# Substitutions in a minibinder against a Thermococcaceae cell division protein

The starting design was a 73-residue minibinder that laid two helices against a largely helical patch on a cell division protein from Thermococcaceae.

Target sequence: MGKETSIVEKLELVIPGFHGYKKKELIREDDRLVRGKVADTLALARREMERALQRCAMVGCAQMVAIDNLRKKLMALESRVRHAEAGYRGYFDRVKFKEEELNRLLEYDAKMIELAEEILNEVKALNGQIANPQALGMAVLNLDDKLINFEEVLGKRMSFAAGE

Starting design: STKVERLQARVDLLEQIIEIILYLIDMAQKNPGGEGAAENLAMLKKNLKKQIAIFMRVQAQFDKAQAEEAAAQ

Structure prediction before any mutation:
Amino acid sequence: MGKETSIVEKLELVIPGFHGYKKKELIREDDRLVRGKVADTLALARREMERALQRCAMVGCAQMVAIDNLRKKLMALESRVRHAEAGYRGYFDRVKFKEEELNRLLEYDAKMIELAEEILNEVKALNGQIANPQALGMAVLNLDDKLINFEEVLGKRMSFAAGE
Amino acid sequence: STKVERLQARVDLLEQIIEIILYLIDMAQKNPGGEGAAENLAMLKKNLKKQIAIFMRVQAQFDKAQAEEAAAQ
Repeated sequence: MGKETSIVEKLELVIPGFHGYKKKELIREDDRLVRGKVADTLALARREMERALQRCAMVGCAQMVAIDNLRKKLMALESRVRHAEAGYRGYFDRVKFKEEELNRLLEYDAKMIELAEEILNEVKALNGQIANPQALGMAVLNLDDKLINFEEVLGKRMSFAAGE
Repeated sequence: STKVERLQARVDLLEQIIEIILYLIDMAQKNPGGEGAAENLAMLKKNLKKQIAIFMRVQAQFDKAQAEEAAAQ
């Protein structure tokens, strides 16, 4: 079984209706499905982050400003994912994917889904550490690292989707 | 001076904290959330009062330090 087949099978498990970019007419729909899944996962993380900020403010935790800044970064990434198609300039209408290009797109998709889940889990961990200043400080740094990694992959995928 | 700079940093941090708590109070009042919402709002207001009290003390320390520096010039 080839690498493409394995990634497509994994994405099909978590994205109902995903077709693996096999048909030109379905490429735009598949892109929307992937971005929708990623953005929905980031939305769950945003809501958990909002709860963490509220809890921090109620008890006066040490990282309130840092948590608020990360919440804003997360909100911005959610929006960039959800609305990324605005920057494509019709590339998906004109592209015929070579095997290597398809593999790269699938790898970006799988990585964004994985990173979005890691972000959600890290926000949940951060929320569990509100009363522990040292652990909370580490959780803030860990979450920031994951947001940076996600932004890098998103940027590469957006450039790919714009034909760059 | 180093003392004035440290007190300024503390004032700036407390202002940011107060702004965040005010934002959360505003959000809680616009979107009352089910069970425990009134208790959560009360806790936010309690912490706001605490942070304002700390802010006023640190502001007074900053004002005094700034006046002392001005008098030395």

All structures and changes in binding described here were computed rather than measured.

On binder helix 1, L13 and Q16 rested on target V65, I17 and I21 on target M64, and L24 on target L53, while I20 sat among target L53, M64, V65 and D68. On helix 2, N40, M43 and L44 gathered around target M58. Binder L44 also touched target A57, whose backbone formed a hydrogen bond with binder N47.

Each step made substitutions in the best binder so far, called the parent.

## The hydrophobic patch around target L53, M58 and M64

Step 1 made I20L, where isoleucine had contacted target L53, M64, V65 and D68. Following this substitution, predicted binding was essentially unaltered, and the parent was kept. Leucine still reached target M64 and D68 but not L53 or V65, which suggested some freedom in how this position was filled.

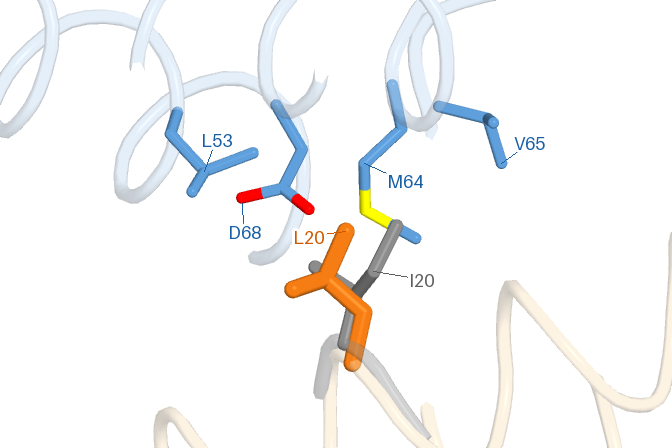
Binder I20L with the old side chain in gray, the new one in orange, and target L53, M64, V65 and D68 in blue. Throughout, dashed lines are the polar contacts of just the one model drawn; the text goes by what most predictions agree on, which may be fewer bonds.

Step 2 combined L13F and L24Q, replacing leucines that lay against target V65 and L53, respectively. The variant's predicted affinity decreased sharply relative to the parent. It could not be placed reliably, so its contacts were unknown. A polar amide may have suited target L53 poorly, but its effect could not be separated from the added bulk at binder position 13.

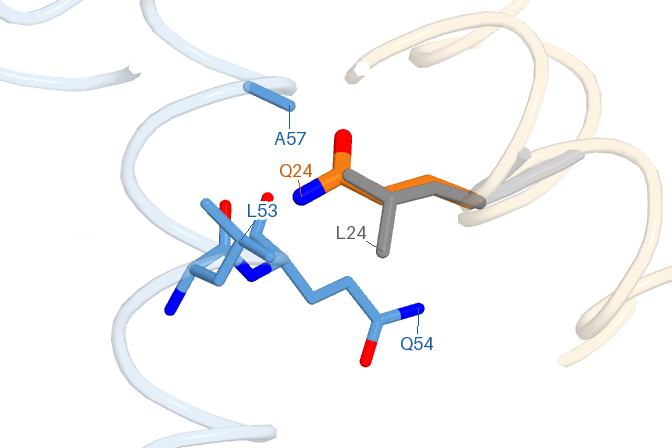
L24Q near target L53, Q54 and A57, with the variant overlaid on the parent's pose.

Step 3 introduced I21V at an isoleucine touching target M64. In modelled binding, the variant underperformed the parent. Valine only grazed M64, and on helix 2, N40 lost target M58 while L44 lost target A57 and M58. Removing a single methylene group may have changed how both helices were seated.

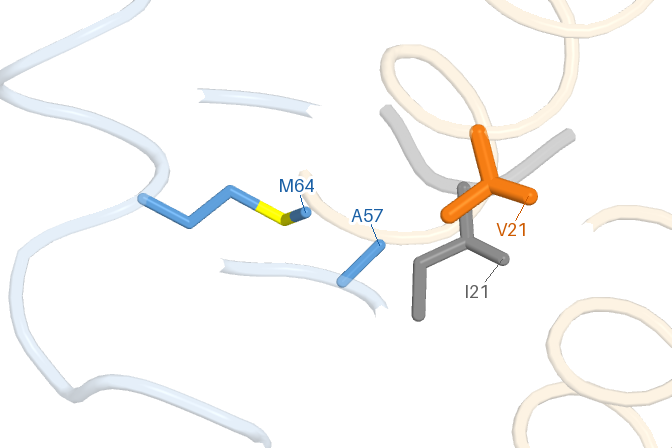
I21V beside target A57 and M64.

Step 4 made I17L at another isoleucine resting on target M64. Against the target, this form was predicted to perform worse than the parent. No dependable pose emerged to explain why. Since the two residues are isomers, shape was the likelier issue than size: isoleucine branches nearer the backbone than leucine does.

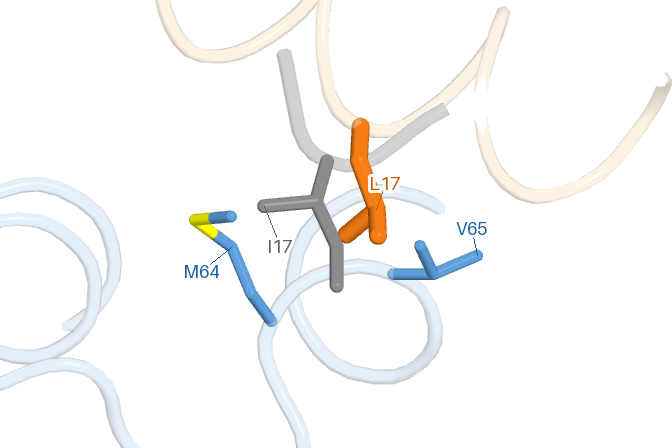
I17L beside target M64 and V65.

Step 5 placed M43F on helix 2, where methionine had leaned on target M58. Following the substitution, computed binding was reduced. Phenylalanine still met M58, but binder I17 lost target M64 and binder L44 lost target A57 and M58. The rigid ring may have held its neighbours away where flexible methionine had fitted.

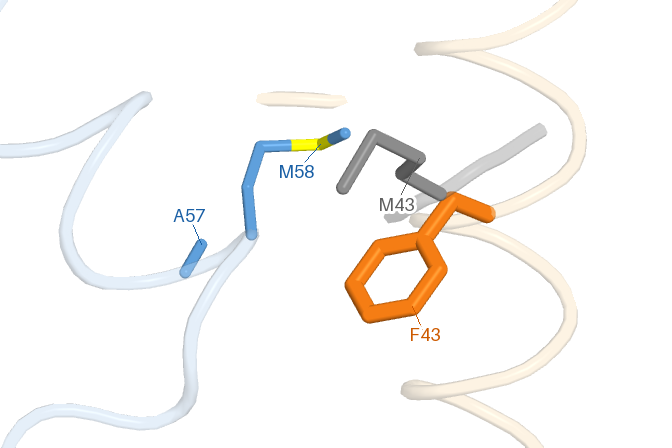
M43F next to target A57 and M58.

## Along helix 1, from target D68 to Q54

Step 6 paired L13Q with I20R. The leucine had touched target V65, and the isoleucine target L53, M64, V65 and D68. Predicted affinity roughly matched that of the parent, which stayed in place. Binder Q13 kept V65, while R20 lay along L53 and M64 and formed a salt bridge with D68. Binder Q16 gained hydrogen bonds to target D68 and N69, and binder I17 reached V65. These gains may have been offset by the arginine's closeness to positively charged target R71 and by binder L24 losing L53.

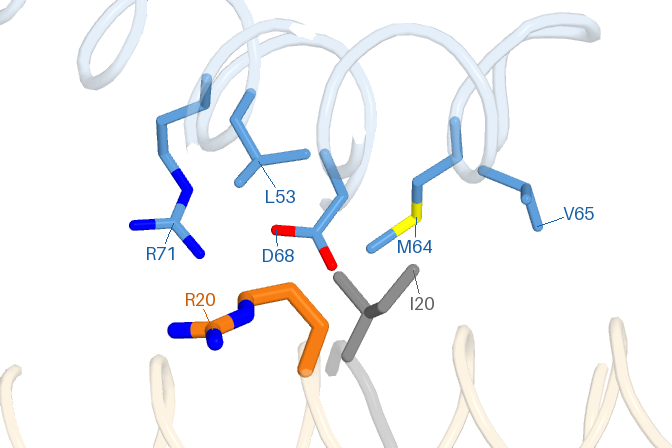
I20R among target L53, M64, V65, D68 and R71.

Step 7 made L24F, where leucine had contacted only target L53. The variant's predicted binding far outperformed the parent's, and it became the new parent. Phenylalanine spread across target L53, Q54 and A57, and binder I21 also gained contact with A57. The broad, flat ring probably buried helix surface that leucine had left uncovered.

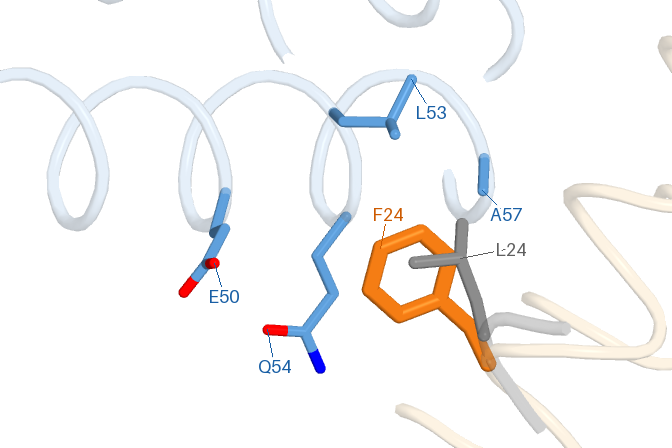
L24F facing target E50, L53, Q54 and A57.

Step 8 combined I20H, at the isoleucine amid target L53, M64, V65 and D68, with N40I, at the asparagine against target M58. This form was predicted to perform far worse than the parent. Its placement was too uncertain to give contacts. Histidine's polar ring may have fitted badly where isoleucine, leucine and the stem of arginine had all offered aliphatic surface, though this step alone could not rule out N40I.

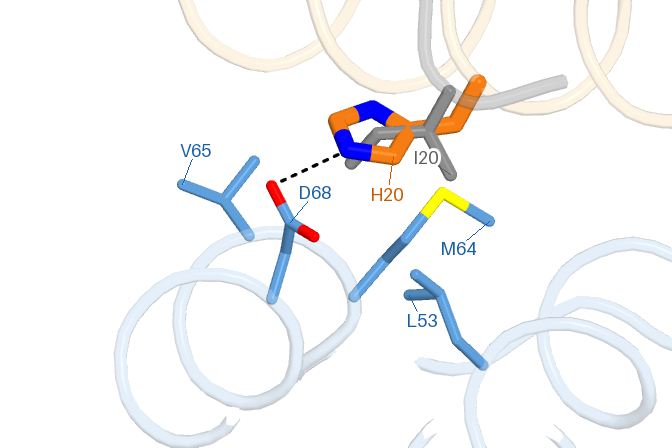
I20H among target L53, M64, V65 and D68.

## The rim of the interface and the surface beyond

Step 9 introduced L13D and M27K. The leucine had rested on target V65, while the methionine had no consistent target contact. Following these substitutions, predicted binding was enhanced, and both were carried forward alongside L24F. Binder K27 formed a salt bridge with target E50, and binder D13 stayed against V65. Binder Q16 gained hydrogen bonds to target D68 and N69, and binder I17 reached V65, although binder I20 lost V65 and I21 lost target M64.

The new charge pair was a plausible contributor, but neither substitution was tested alone. The same gains at Q16 and I17 had appeared in step 6, hinting that they followed from a polar residue at position 13.

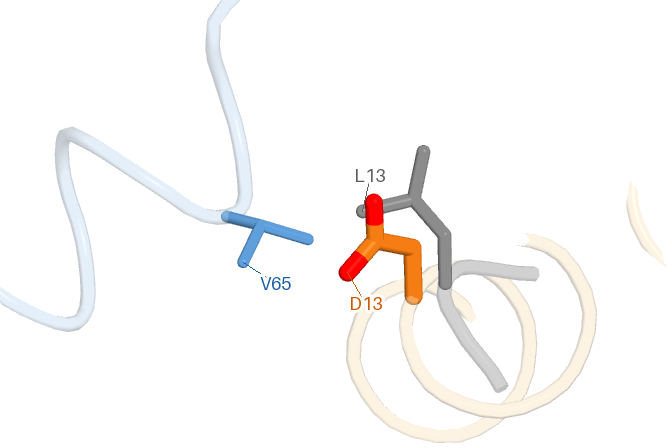
L13D beside target V65.

Step 10 made Q59K at a helix 2 glutamine with no lasting target contact. The variant's computed affinity was about level with the parent's, and it was not adopted. Lysine found no partner either, presumably because it lay too far from the target for its charge to matter.

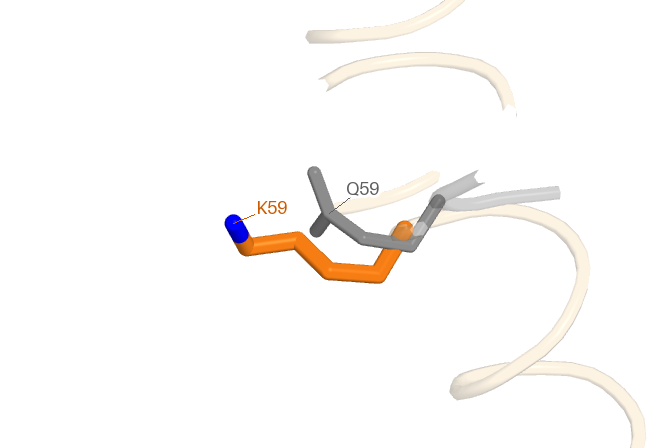
Q59K on the binder, with no target residue near enough to draw.

Step 11 combined D13R and I17L, where aspartate had touched target V65 and isoleucine target M64 and V65. In predicted binding, the variant underperformed the parent. Both new residues kept the same partners, so the contacts did not explain the drop. I17L had been unfavorable alone in step 4 and may have been again, leaving the effect of the charge reversal unresolved.

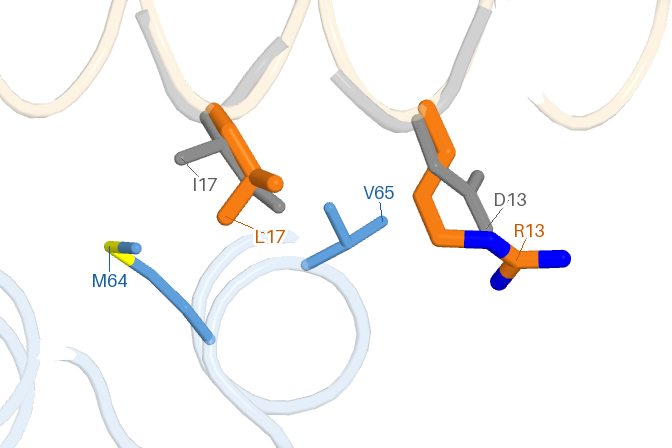
D13R and I17L with target M64 and V65.

Step 12 tested N40I alone, at the asparagine bordering target M58. This form was predicted to perform on a par with the parent, which was retained. Isoleucine kept the M58 contact, so the amide appeared dispensable. That pointed toward I20H as the main liability in step 8, although the parent had since changed.

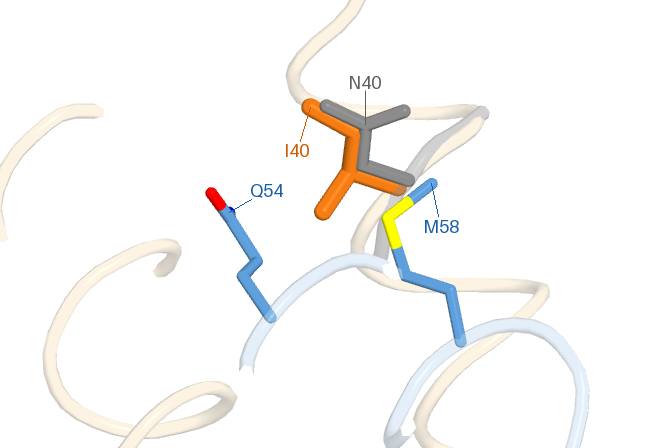
N40I near target Q54 and M58.

## Across the binding face, from target E50 to K72

Step 13 made Q16V and F24I. Glutamine had touched target V65 and hydrogen-bonded to D68 and N69, while phenylalanine in this parent covered target E50, L53 and Q54. Following the substitutions, modelled binding was greatly reduced. Valine kept V65 but could not supply the hydrogen bonds, and isoleucine kept L53 and Q54 but missed E50. Binder D13 lost target V65, while binder I21 regained target M64. Losing the amide, the ring or both probably explained the decline.

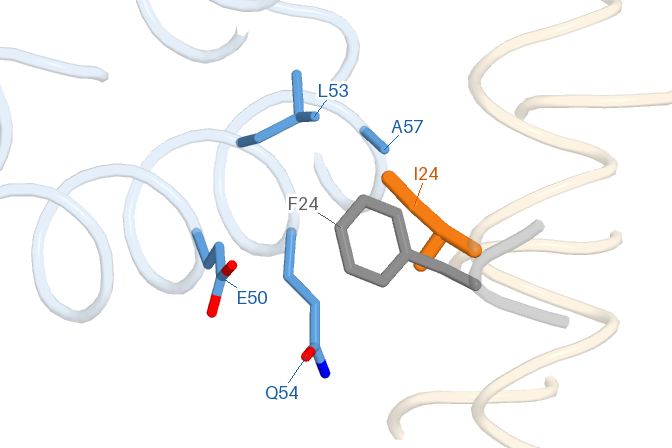
F24I facing target E50, L53, Q54 and A57.

Step 14 paired I17L, at the isoleucine on target M64 and V65, with M43V, at the methionine on target M58. Predicted affinity decreased relative to the parent. Leucine kept only M64, valine still met M58, and binder D13 lost V65. Binder Y23 came to rest against target E50, and binder N47 gained a hydrogen bond to the M58 backbone. Every variant containing I17L had fallen short, making it the likelier cause, though M43V was not isolated.

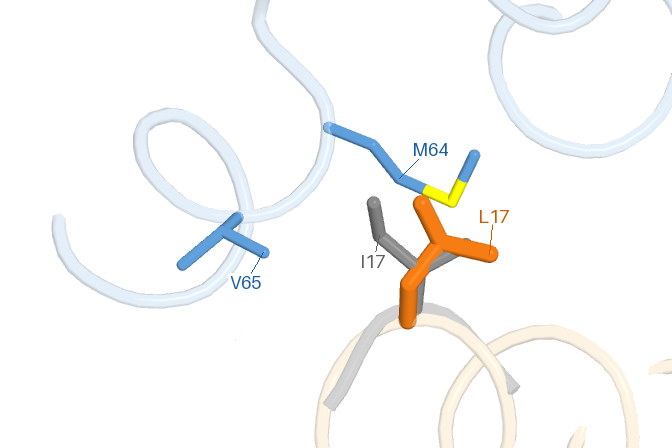
I17L alongside target M64 and V65.

Step 15 introduced I21W and K27H, replacing an isoleucine against target A57 and the lysine paired with target E50. The variant's computed binding fell far below the parent's, and no trustworthy pose was obtained. Tryptophan may have been too large for the space near A57, and histidine, shorter than lysine and mostly neutral, was unlikely to preserve the salt bridge.

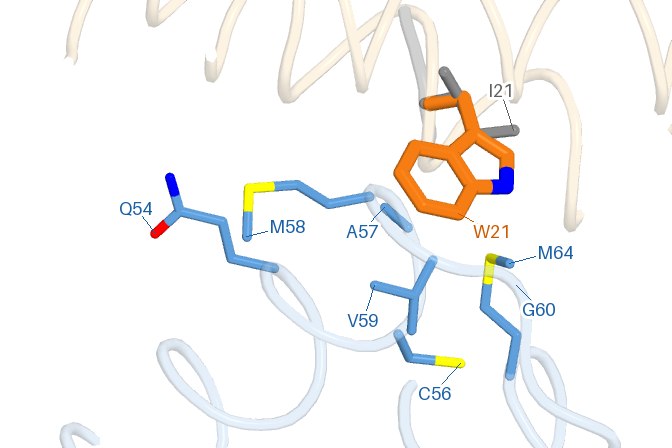
I21W overlaid on the parent's pose, near target Q54, C56, A57, M58, V59, G60 and M64.

Step 16 made E15Q at a helix 1 glutamate that did not regularly touch the target. This form was expected to perform about as well as the parent and was not carried forward. Glutamine also stayed out of contact, suggesting that the charge there mattered little.

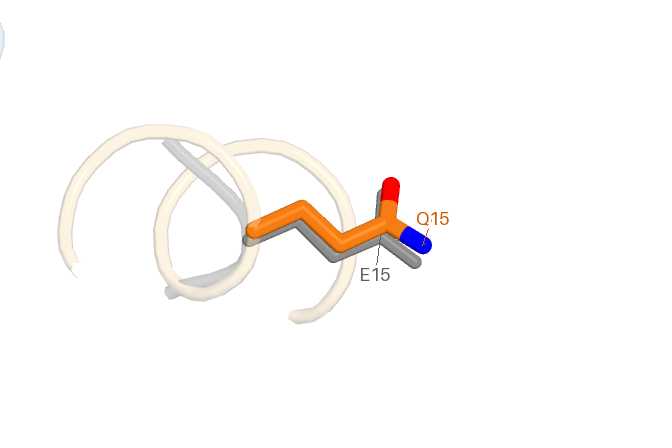
E15Q on the binder, with no target residue within drawing range.

Step 17 made Q16R, where glutamine had lain on target V65 and hydrogen-bonded to D68 and N69. Following the substitution, predicted binding was largely unaltered, and the parent stood. Arginine kept the V65 contact and the N69 hydrogen bond and formed a salt bridge with D68. It also approached target K72, whose positive charge may have cancelled the benefit.

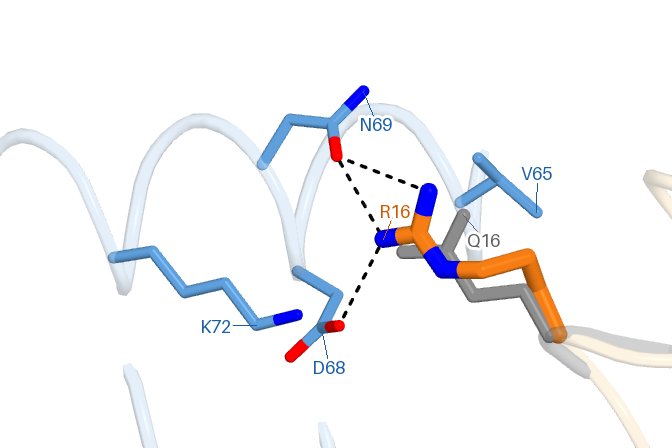
Q16R with target V65, D68, N69 and K72.

Step 18 combined F24N, at the ring covering target E50, L53 and Q54, with L44I, at the leucine on target A57 and M58. Modelled affinity decreased steeply relative to the parent. Asparagine touched only A57, whereas isoleucine kept the leucine's partners. Binder D13 lost target V65 and Q16 lost its hydrogen bonds, while binder I20, I21 and Y23 picked up target V65, M64 and L53, respectively. Removing the ring probably shifted helix 1, although L44I may have contributed.

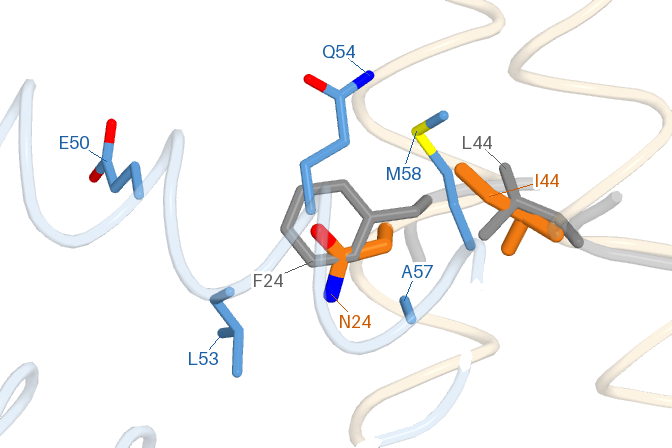
F24N and L44I with target E50, L53, Q54, A57 and M58.

## The interface as a whole

The best design was the step 9 variant, carrying L13D, L24F and M27K. It was predicted to bind far better than the start, and its interface was modelled with confidence.

Final design: STKVERLQARVDDLEQIIEIILYFIDKAQKNPGGEGAAENLAMLKKNLKKQIAIFMRVQAQFDKAQAEEAAAQ

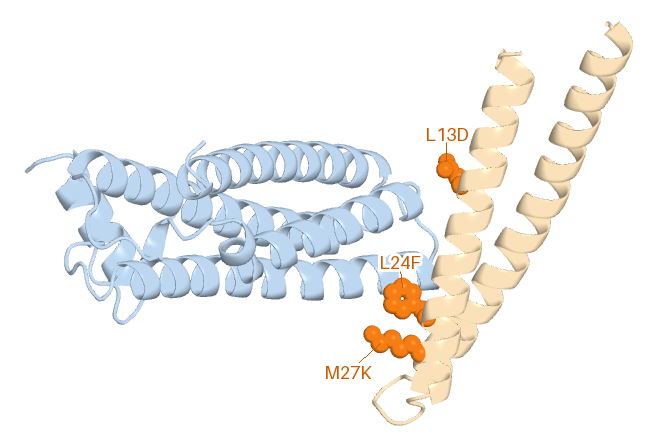
The final complex, with the target in pale blue, the binder in pale orange and side chains differing from the start as orange spheres.

The predictions favored a hydrophobic centre with polar edges. The clearest preference was for phenylalanine at binder position 24, over target L53 and Q54. Near target M64 and A57, isoleucine was preferred to leucine at position 17 and to valine at 21, while position 20 accepted isoleucine or leucine. Around target M58, methionine was preferred to phenylalanine at 43, and position 40 took asparagine or isoleucine. Binder L44 and N47 completed that side at target A57.

At the edges, the favored design set binder K27 and a hydrogen-bonding Y23 against target E50. It placed D13 beside target V65 and a long hydrogen-bond donor at 16 against target D68 and N69. Variants with arginine reaching D68 showed no net predicted gain, perhaps because target R71 and K72 lay close by. On the weaker evidence of paired substitutions, the predictions also argued against smaller or polar residues at 24, histidine at 20, and tryptophan at 21 combined with loss of the lysine at 27.